Target, a DUF2218 domain-containing protein from Micromonosporaceae: MPRSEAIVRTPHALHHLTQLGEHFATAVAVKTTANQALVDFTFGTCRLDATDDQLTLHADGLDDICLARIEYLVGEHLERLGARESLTTDWQPVTDSDPAQA

Starting design, a 94-residue minibinder: SFREALEILRSLLERYREAKRRGDERAKDEAQDRLFDQGILVLKRALKSGEAEGISSEELEEFIEVFEEIKEVTDDKIMKMALEFMIERLRELQ

Here is the predicted structure of the unmutated complex.
């Protein structure tokens, strides 16, 4: 089950998490807690984790093609929302033996 | 090439329409998944590479037209959302 991670430095991490969650909730199931959101695309998931200065994205796809869909949908929408900050997403593969570390 | 990708998209759209007309849900879902994947691939190439032999103005307009057609026929909310975004991004290249 392929996974990838993107770490985005931003002082507006929680704001971006909230905006992304609200956007995707118009089309899919989204579960939100205090500083986390889980977006369920049916072909995989993306978990968002916000701190004061960082938004971390954890994508998990049914296969490599599904993972690419999630990376595109989440990454491009976030970059659009954070265009004034020149936000970029740089997805890095995560192995099954070490899902919490790149 | 972008011309080949356009031909693939139009073929997949016709497969989707045919499957929908005959009530073949499996074929419909398969064609829709392939439309989704091909659409993302095309957009990623058009936006991210800024290729020197990039998309022509005519090809760009044809992709927008095909994406609009797919958006109108799909019953998948995720795909509608993705296509709205893809169309917006392609129009910014014009």
């Amino acid at each position: 089950m392929p996974r990838s991670e993107a770490i985005v430095r931003t002082p507006h991490a929680l704001h971006h998490l909230t905006q992304l969650g609200e956007h995707f909730a118009t089309a899919v199931a989204v579960k939100t807690t205090a500083n986390q959101a889980l977006v369920d695309f049916t072909f995989g998931t993306c978990r968002l984790d916000a701190t004061d200065d960082q938004l971390t994205l954890h994508a998990d796809g049914l296969d490599d093609i599904c993972l690419a869909r999630i990376e595109y949908l989440v990454g491009e929408h976030l970059e659009r929302l954070g265009a004034r900050e020149s936000l970029t997403t740089d997805w890095q593969p995560v192995t099954d033996s070490d899902p919490a570390q790149a | 090439s972008f011309r080949e990708a356009l031909e693939i998209l139009r073929s997949l759209l016709e497969r989707y329409r045919e499957a929908k007309r005959r009530g073949d849900e499996r074929a419909k879902d398969e064609a829709q998944d392939r439309l989704f994947d091909q659409g993302i691939l095309v957009l990623k190439r058009a936006l991210k590479s800024g290729e020197a032999e990039g998309i022509s103005s005519e090809e760009l307009e044809e992709f927008i037209e095909v994406f609009e057609e797919i958006k109108e026929v799909t019953d998948d909310k995720i795909m509608k959302m993705a296509l709205e975004f893809m169309i917006e991004r392609l129009r910014e290249l014009q």

The site on the target is mostly helical. F24, A27, V28, F41, F43, Y72 and L73 provide a largely nonpolar surface, accompanied by H23, H77 and the charged R69, E76 and R80. The binder meets it with helix 2 (F36, D37, I40, L43) and helix 4 (K77, I78, M81, F85, E88, R89, E92).

Each mutant is built on the best design so far, called the template. The structures here are modeled, so read every effect on binding as a prediction rather than a measurement.

## Mutant 1: F36Y, D37L

In helix 2, F36 rests against target F43 and R69, while D37 touches target I65 and forms a salt bridge with R69. What F36Y and D37L produce is weaker predicted binding.

The mutant cannot be placed reliably on the target. Leucine cannot keep the salt bridge and tyrosine adds a hydroxyl to accommodate, so either could be responsible.

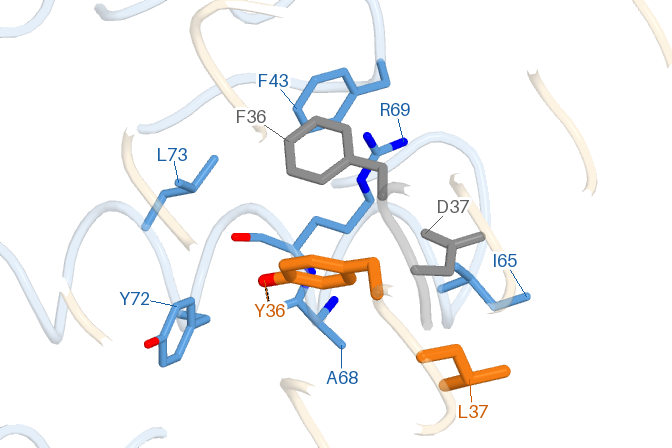
F36Y and D37L near target F43, I65 and R69, with old side chains in gray, new ones in orange and target residues in blue. Each close-up shows one of several predicted models, with close polar atoms joined by dashes; the discussion ignores those that don't recur across predictions.

## Mutant 2: I78A, E92D

In helix 4, I78 sits against target V28, F41 and F43, and E92 pairs with target R80. What this mutant does to predicted binding is reduce it sharply.

No dependable pose emerges. Alanine probably leaves the hydrophobic patch poorly covered, although the shorter aspartate may also fail to reach the arginine.

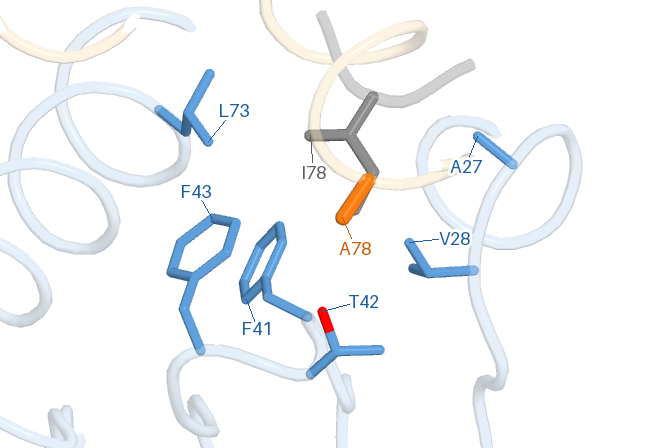
I78A beside target V28, F41 and F43.

## Mutant 3: M81Y, A82L

M81 lies against target H23, F24 and A27, and its helix 4 neighbor A82 just grazes target L73. With M81Y and A82L in place, modeled binding is far weaker than for the template.

The new contacts are uncertain. Both side chains grow, so crowding between helix 4 and the target is a reasonable guess.

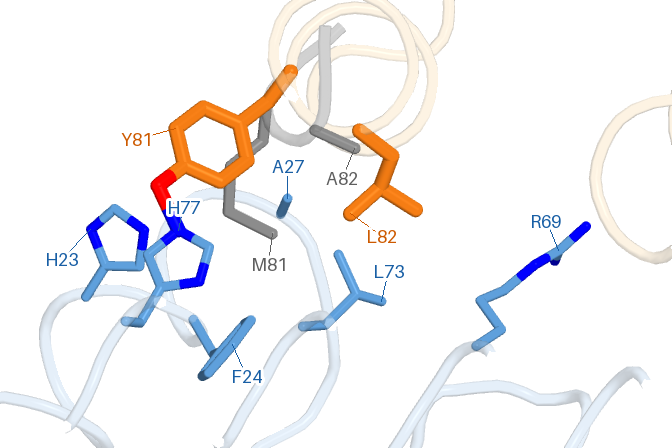
M81Y and A82L with target H23, F24, A27 and L73.

## Mutant 4: I40F, I78R

I40, in helix 2, contacts target R69 and Y72, while I78 covers the patch around target F41. Versus the template, this mutant is predicted to bind much worse.

It has no trustworthy bound arrangement. Burying arginine's charge among nonpolar residues would be costly, and phenylalanine may be too bulky at position 40.

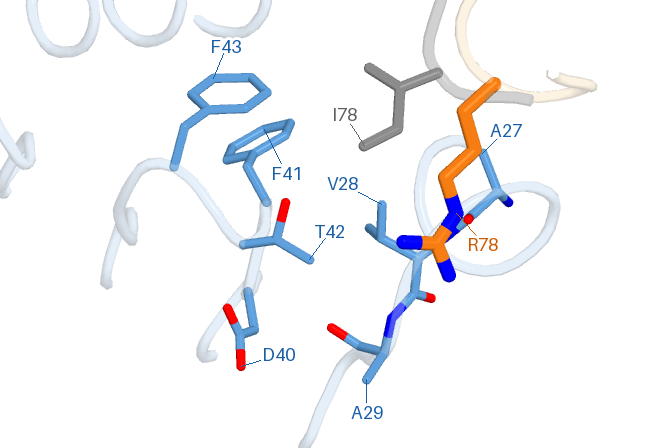
I78R, overlaid on the template's pose, near target V28, F41 and F43.

## Mutant 5: D37E, M81I

D37 supplies the salt bridge to target R69, and M81 reaches target H23, F24 and A27. Upon these two mutations, the complex is expected to form much less readily.

The model leaves the pose unresolved. Both mutations preserve chemical class, which suggests that shape matters: glutamate is longer than aspartate, and branched isoleucine is shorter and stiffer than methionine.

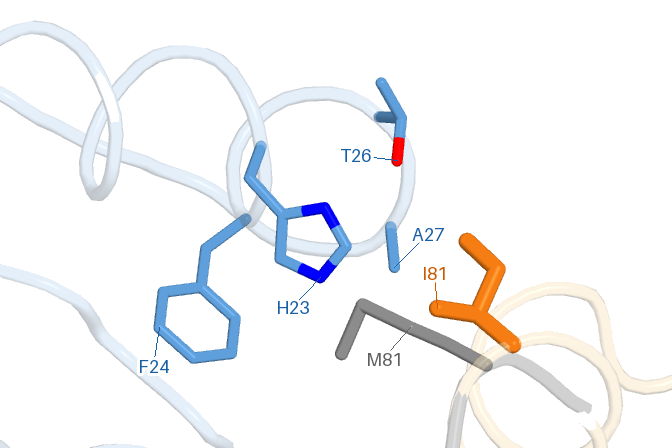
M81I, overlaid on the template's pose, beside target H23, F24 and A27.

## Mutant 6: A5L, F36L

A5, in helix 1, makes no lasting contact with the target, whereas F36 leans on target F43 and R69. Compared with the template, the mutant's computed binding is judged better, and both mutations are carried forward.

Neither leucine touches the target consistently, so the contacts do not explain the gain. Packing within the binder may improve, and the aromatic ring at 36 appears dispensable.

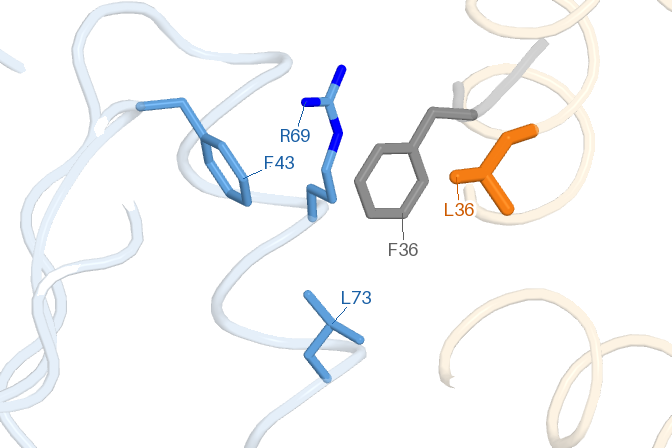
F36L with target F43, R69 and L73.

## Mutant 7: I40N, F85Q

I40 touches target R69 and Y72, and F85, in helix 4, spans target Y72, E76, H77 and R80. What I40N and F85Q produce is far weaker predicted binding.

No convincing pose is found. Two hydrophobic side chains become polar amides, which probably removes much of the nonpolar packing around target Y72.

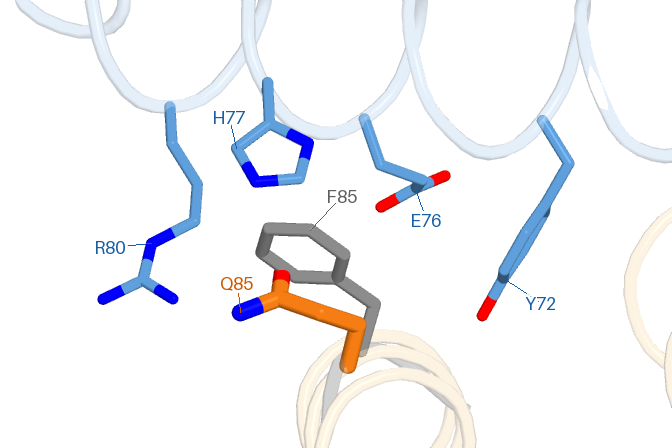
F85Q, overlaid on the template's pose, among target Y72, E76, H77 and R80.

## Mutant 8: D33N, F85L

D33, in helix 2, has no regular partner on the target, while the F85 ring meets target Y72, E76, H77 and R80. What this pair does to predicted binding is improve it greatly, and the mutant becomes the template.

L85 keeps those contacts except for target H77, and N33 gains no stable one. Leucine may fit more easily than the ring while remaining hydrophobic, unlike glutamine. Removing the charge at 33 could also contribute.

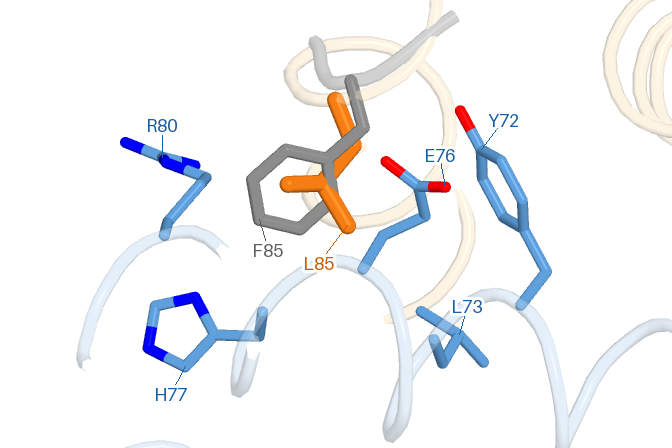
F85L among target Y72, E76, H77 and R80.

## Mutant 9: K77Y, M81I, L85M, E88K

Along helix 4, K77 hydrogen-bonds to the backbone of target T26 and touches A27. M81 lies by target F24, L85 by target Y72, and E88 pairs with target R80. With all four mutations in place, modeled binding is much weaker than for the template.

The binder's placement is uncertain. E88K puts a positive charge where a salt bridge to arginine stood, but that is only one of several plausible causes.

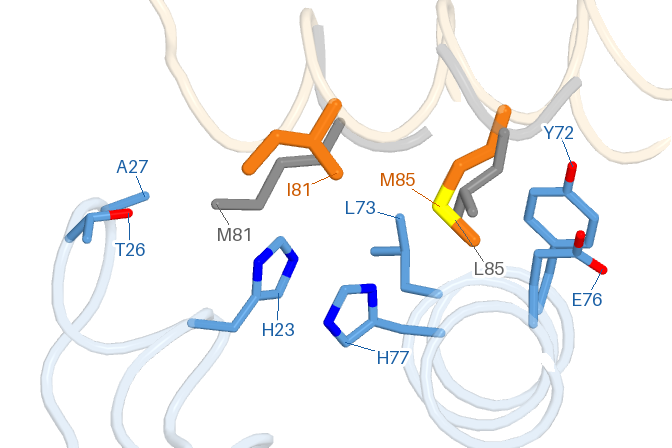
L85M and M81I with target H23, A27, Y72 and H77.

## Mutant 10: I40F, A82L, L85M, E88W

I40 and L85 both contact target Y72, A82 now rests on target L73, and E88 pairs with target R80. Set against the template, this mutant's computed binding is judged far worse.

There is no reliable pose to inspect. Added bulk at 40, 82 and 88 may hold the helices away from the target, and tryptophan cannot form the salt bridge.

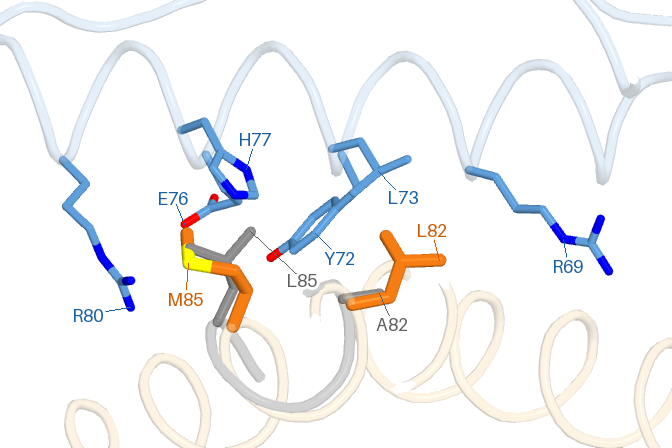
L85M and A82L near target Y72, L73, E76 and R80.

## Mutant 11: A82P, L85F

A82 touches target L73, and L85, one turn along, touches target Y72, E76 and R80. Versus the template, the mutant is predicted to bind much worse.

Its contacts cannot be assigned. Proline lacks the backbone NH needed for helical hydrogen bonding and may distort helix 4, while L85F reverses a mutation from the favorable mutant 8.

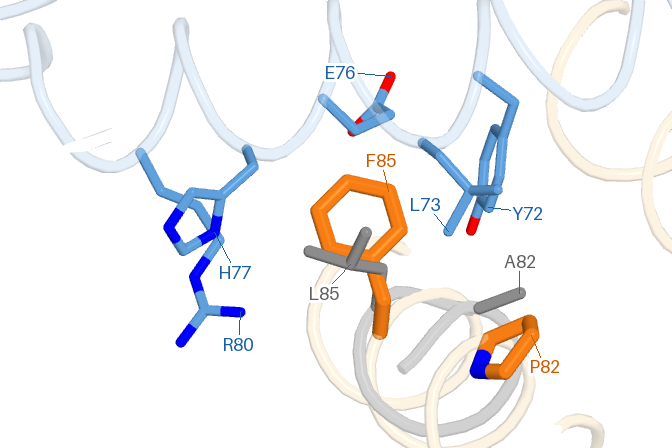
L85F and A82P, overlaid on the template's pose, near target Y72, L73 and E76.

## Mutant 12: I40D, A82S, L85F, R89K

I40, A82 and L85 together cover target Y72 and L73, and R89 forms salt bridges with target E76 and E79. Upon these four mutations, the complex is expected to form far less readily.

No clear binding mode emerges. Aspartate and serine bring polarity to packing positions, a likely cost, though the restored ring and the shorter lysine may share the blame.

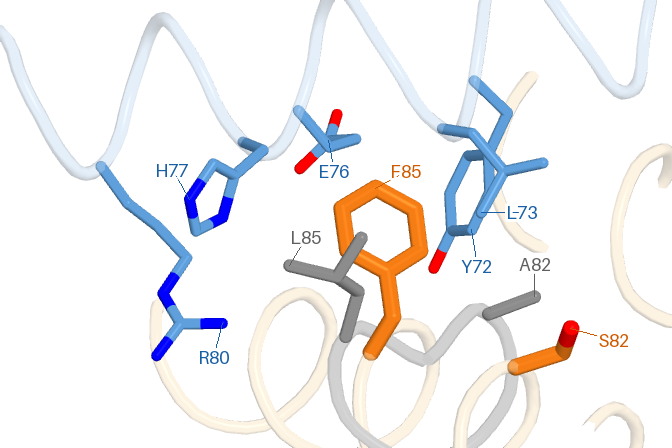
L85F and A82S, overlaid on the template's pose, near target Y72, L73 and E76.

## Mutant 13: L12A, E84D

L12, in helix 1, has no persistent target contact, and E84, in helix 4, only brushes target R80. What L12A and E84D produce is much weaker predicted binding.

Neither new residue holds a contact, but the interface shifts. Binder D37, K77 and I78 lose their respective links to target I65, T26 and F43, while binder L36, L43 and M81 pick up target R69, Y72 and H77. The cause may be indirect: alanine could loosen the binder's core, and aspartate favors helices less than glutamate does.

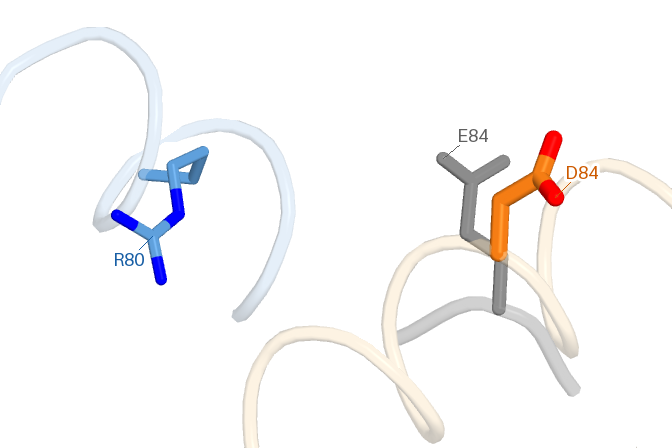
E84D beside target R80.

## Mutant 14: R17K, R26A, L43Q, E88N

R17 and R26, in helices 1 and 2, do not regularly touch the target. L43 skims target Y72, and E88 forms a salt bridge with target R80. What these mutations do to predicted binding is improve it, and all four pass into the template.

Q43 lies against target Y72 and hydrogen-bonds to both Y72 and E76. N88 still touches target R80 without the salt bridge, and K17 and A26 have no stable contacts. Elsewhere, binder N33 and L36 gain target R69 and binder L85 gains target H77, while binder D37, I78 and A82 lose target I65, F43 and L73, respectively. Glutamine's hydrogen bonds are a plausible source of the improvement, but no mutant isolates them.

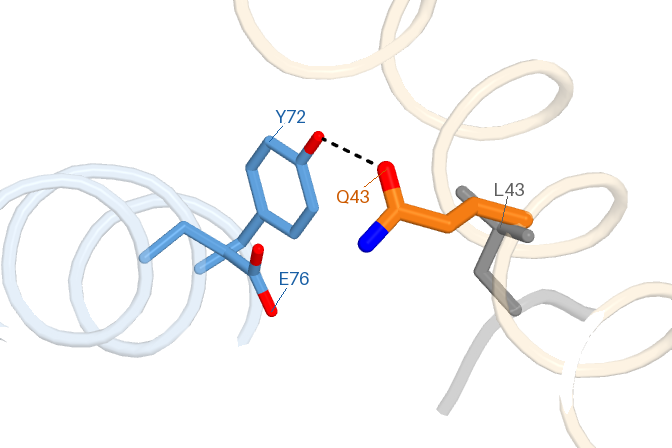
L43Q with target Y72 and E76.

## Mutant 15: D76S, E92D

D76 sits in a binder loop without a consistent target contact, and E92 pairs with target R80. With D76S and E92D in place, modeled binding is about the same, and the template is kept.

Neither new residue engages the target steadily, so this salt bridge seems expendable. That points toward I78A as the main problem in mutant 2, although the template was different there.

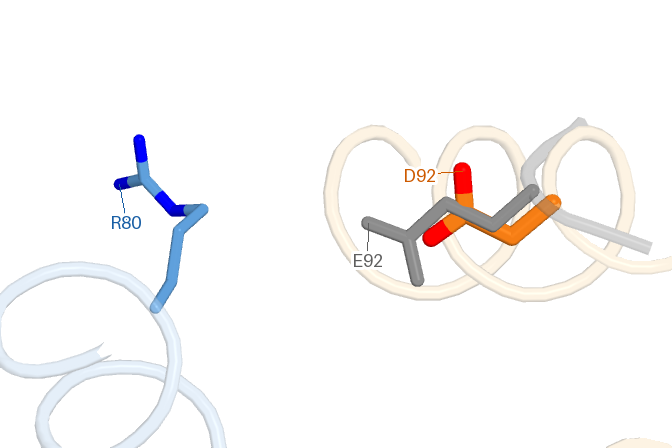
E92D beside target R80.

## Mutant 16: M81I, M86F

In helix 4, M81 now contacts target H23, F24, A27 and H77, and M86 contacts target Y72. Compared with the template, the mutant's computed binding is judged worse, so neither mutation is kept.

I81 loses target H77, while F86 stays on target Y72. Binder K44 and I78 gain packing on target Y72 and F43, respectively, but the hydrogen bonds from binder Q43 and K77 disappear. Isoleucine's shorter reach, or a new ring crowding the tyrosine, may disturb the fit.

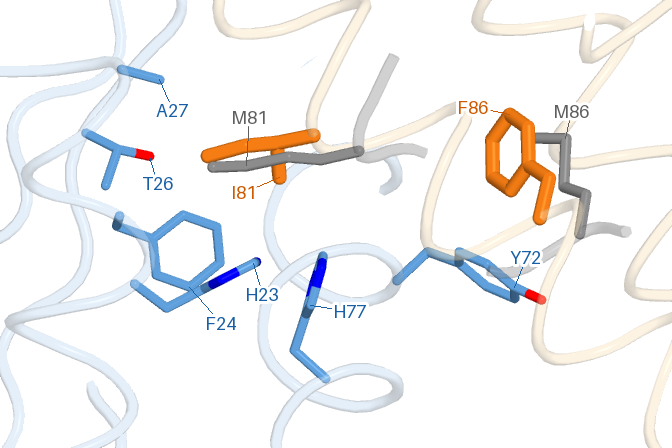
M81I and M86F with target H23, F24, A27, Y72 and H77.

## What the target wants

The best design overall is mutant 14, which carries A5L, R17K, R26A, D33N, F36L, L43Q, F85L and E88N. It is predicted to bind far better than the starting design, with a confidently modeled interface.

Final sequence: SFRELLEILRSLLERYKEAKRRGDEAAKDEAQNRLLDQGILVQKRALKSGEAEGISSEELEEFIEVFEEIKEVTDDKIMKMALELMINRLRELQ

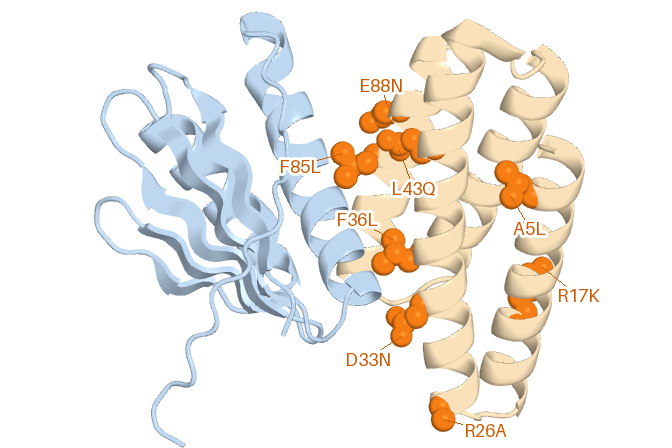
The final complex, with the target in pale blue, the binder in pale orange and side chains that differ from the start as orange spheres.

The predictions favor a binder whose interface centers on medium-sized hydrophobic side chains: I40 against target R69 and Y72, I78 against target V28 and F41, M81 against target H23, F24 and H77, and L85 and M86 against target Y72. A small alanine remains at 82. Every mutant that alters 40, 78, 81 or 82 fares worse, although none changes a single position alone.

Around this center, the favored design has well-placed polar partners. Q43 hydrogen-bonds to target Y72 and E76, and K77 to the backbone of target T26. D37 pairs with target R69, and R89 with target E76 and E79. Salt bridges to target R80 appear less important.

The predictions argue against charged or polar residues in the hydrophobic center, extra bulk at 40, 81 or 82, and proline within helix 4. They also suggest caution in trimming hydrophobic residues away from the interface, such as binder L12, which may support the fold.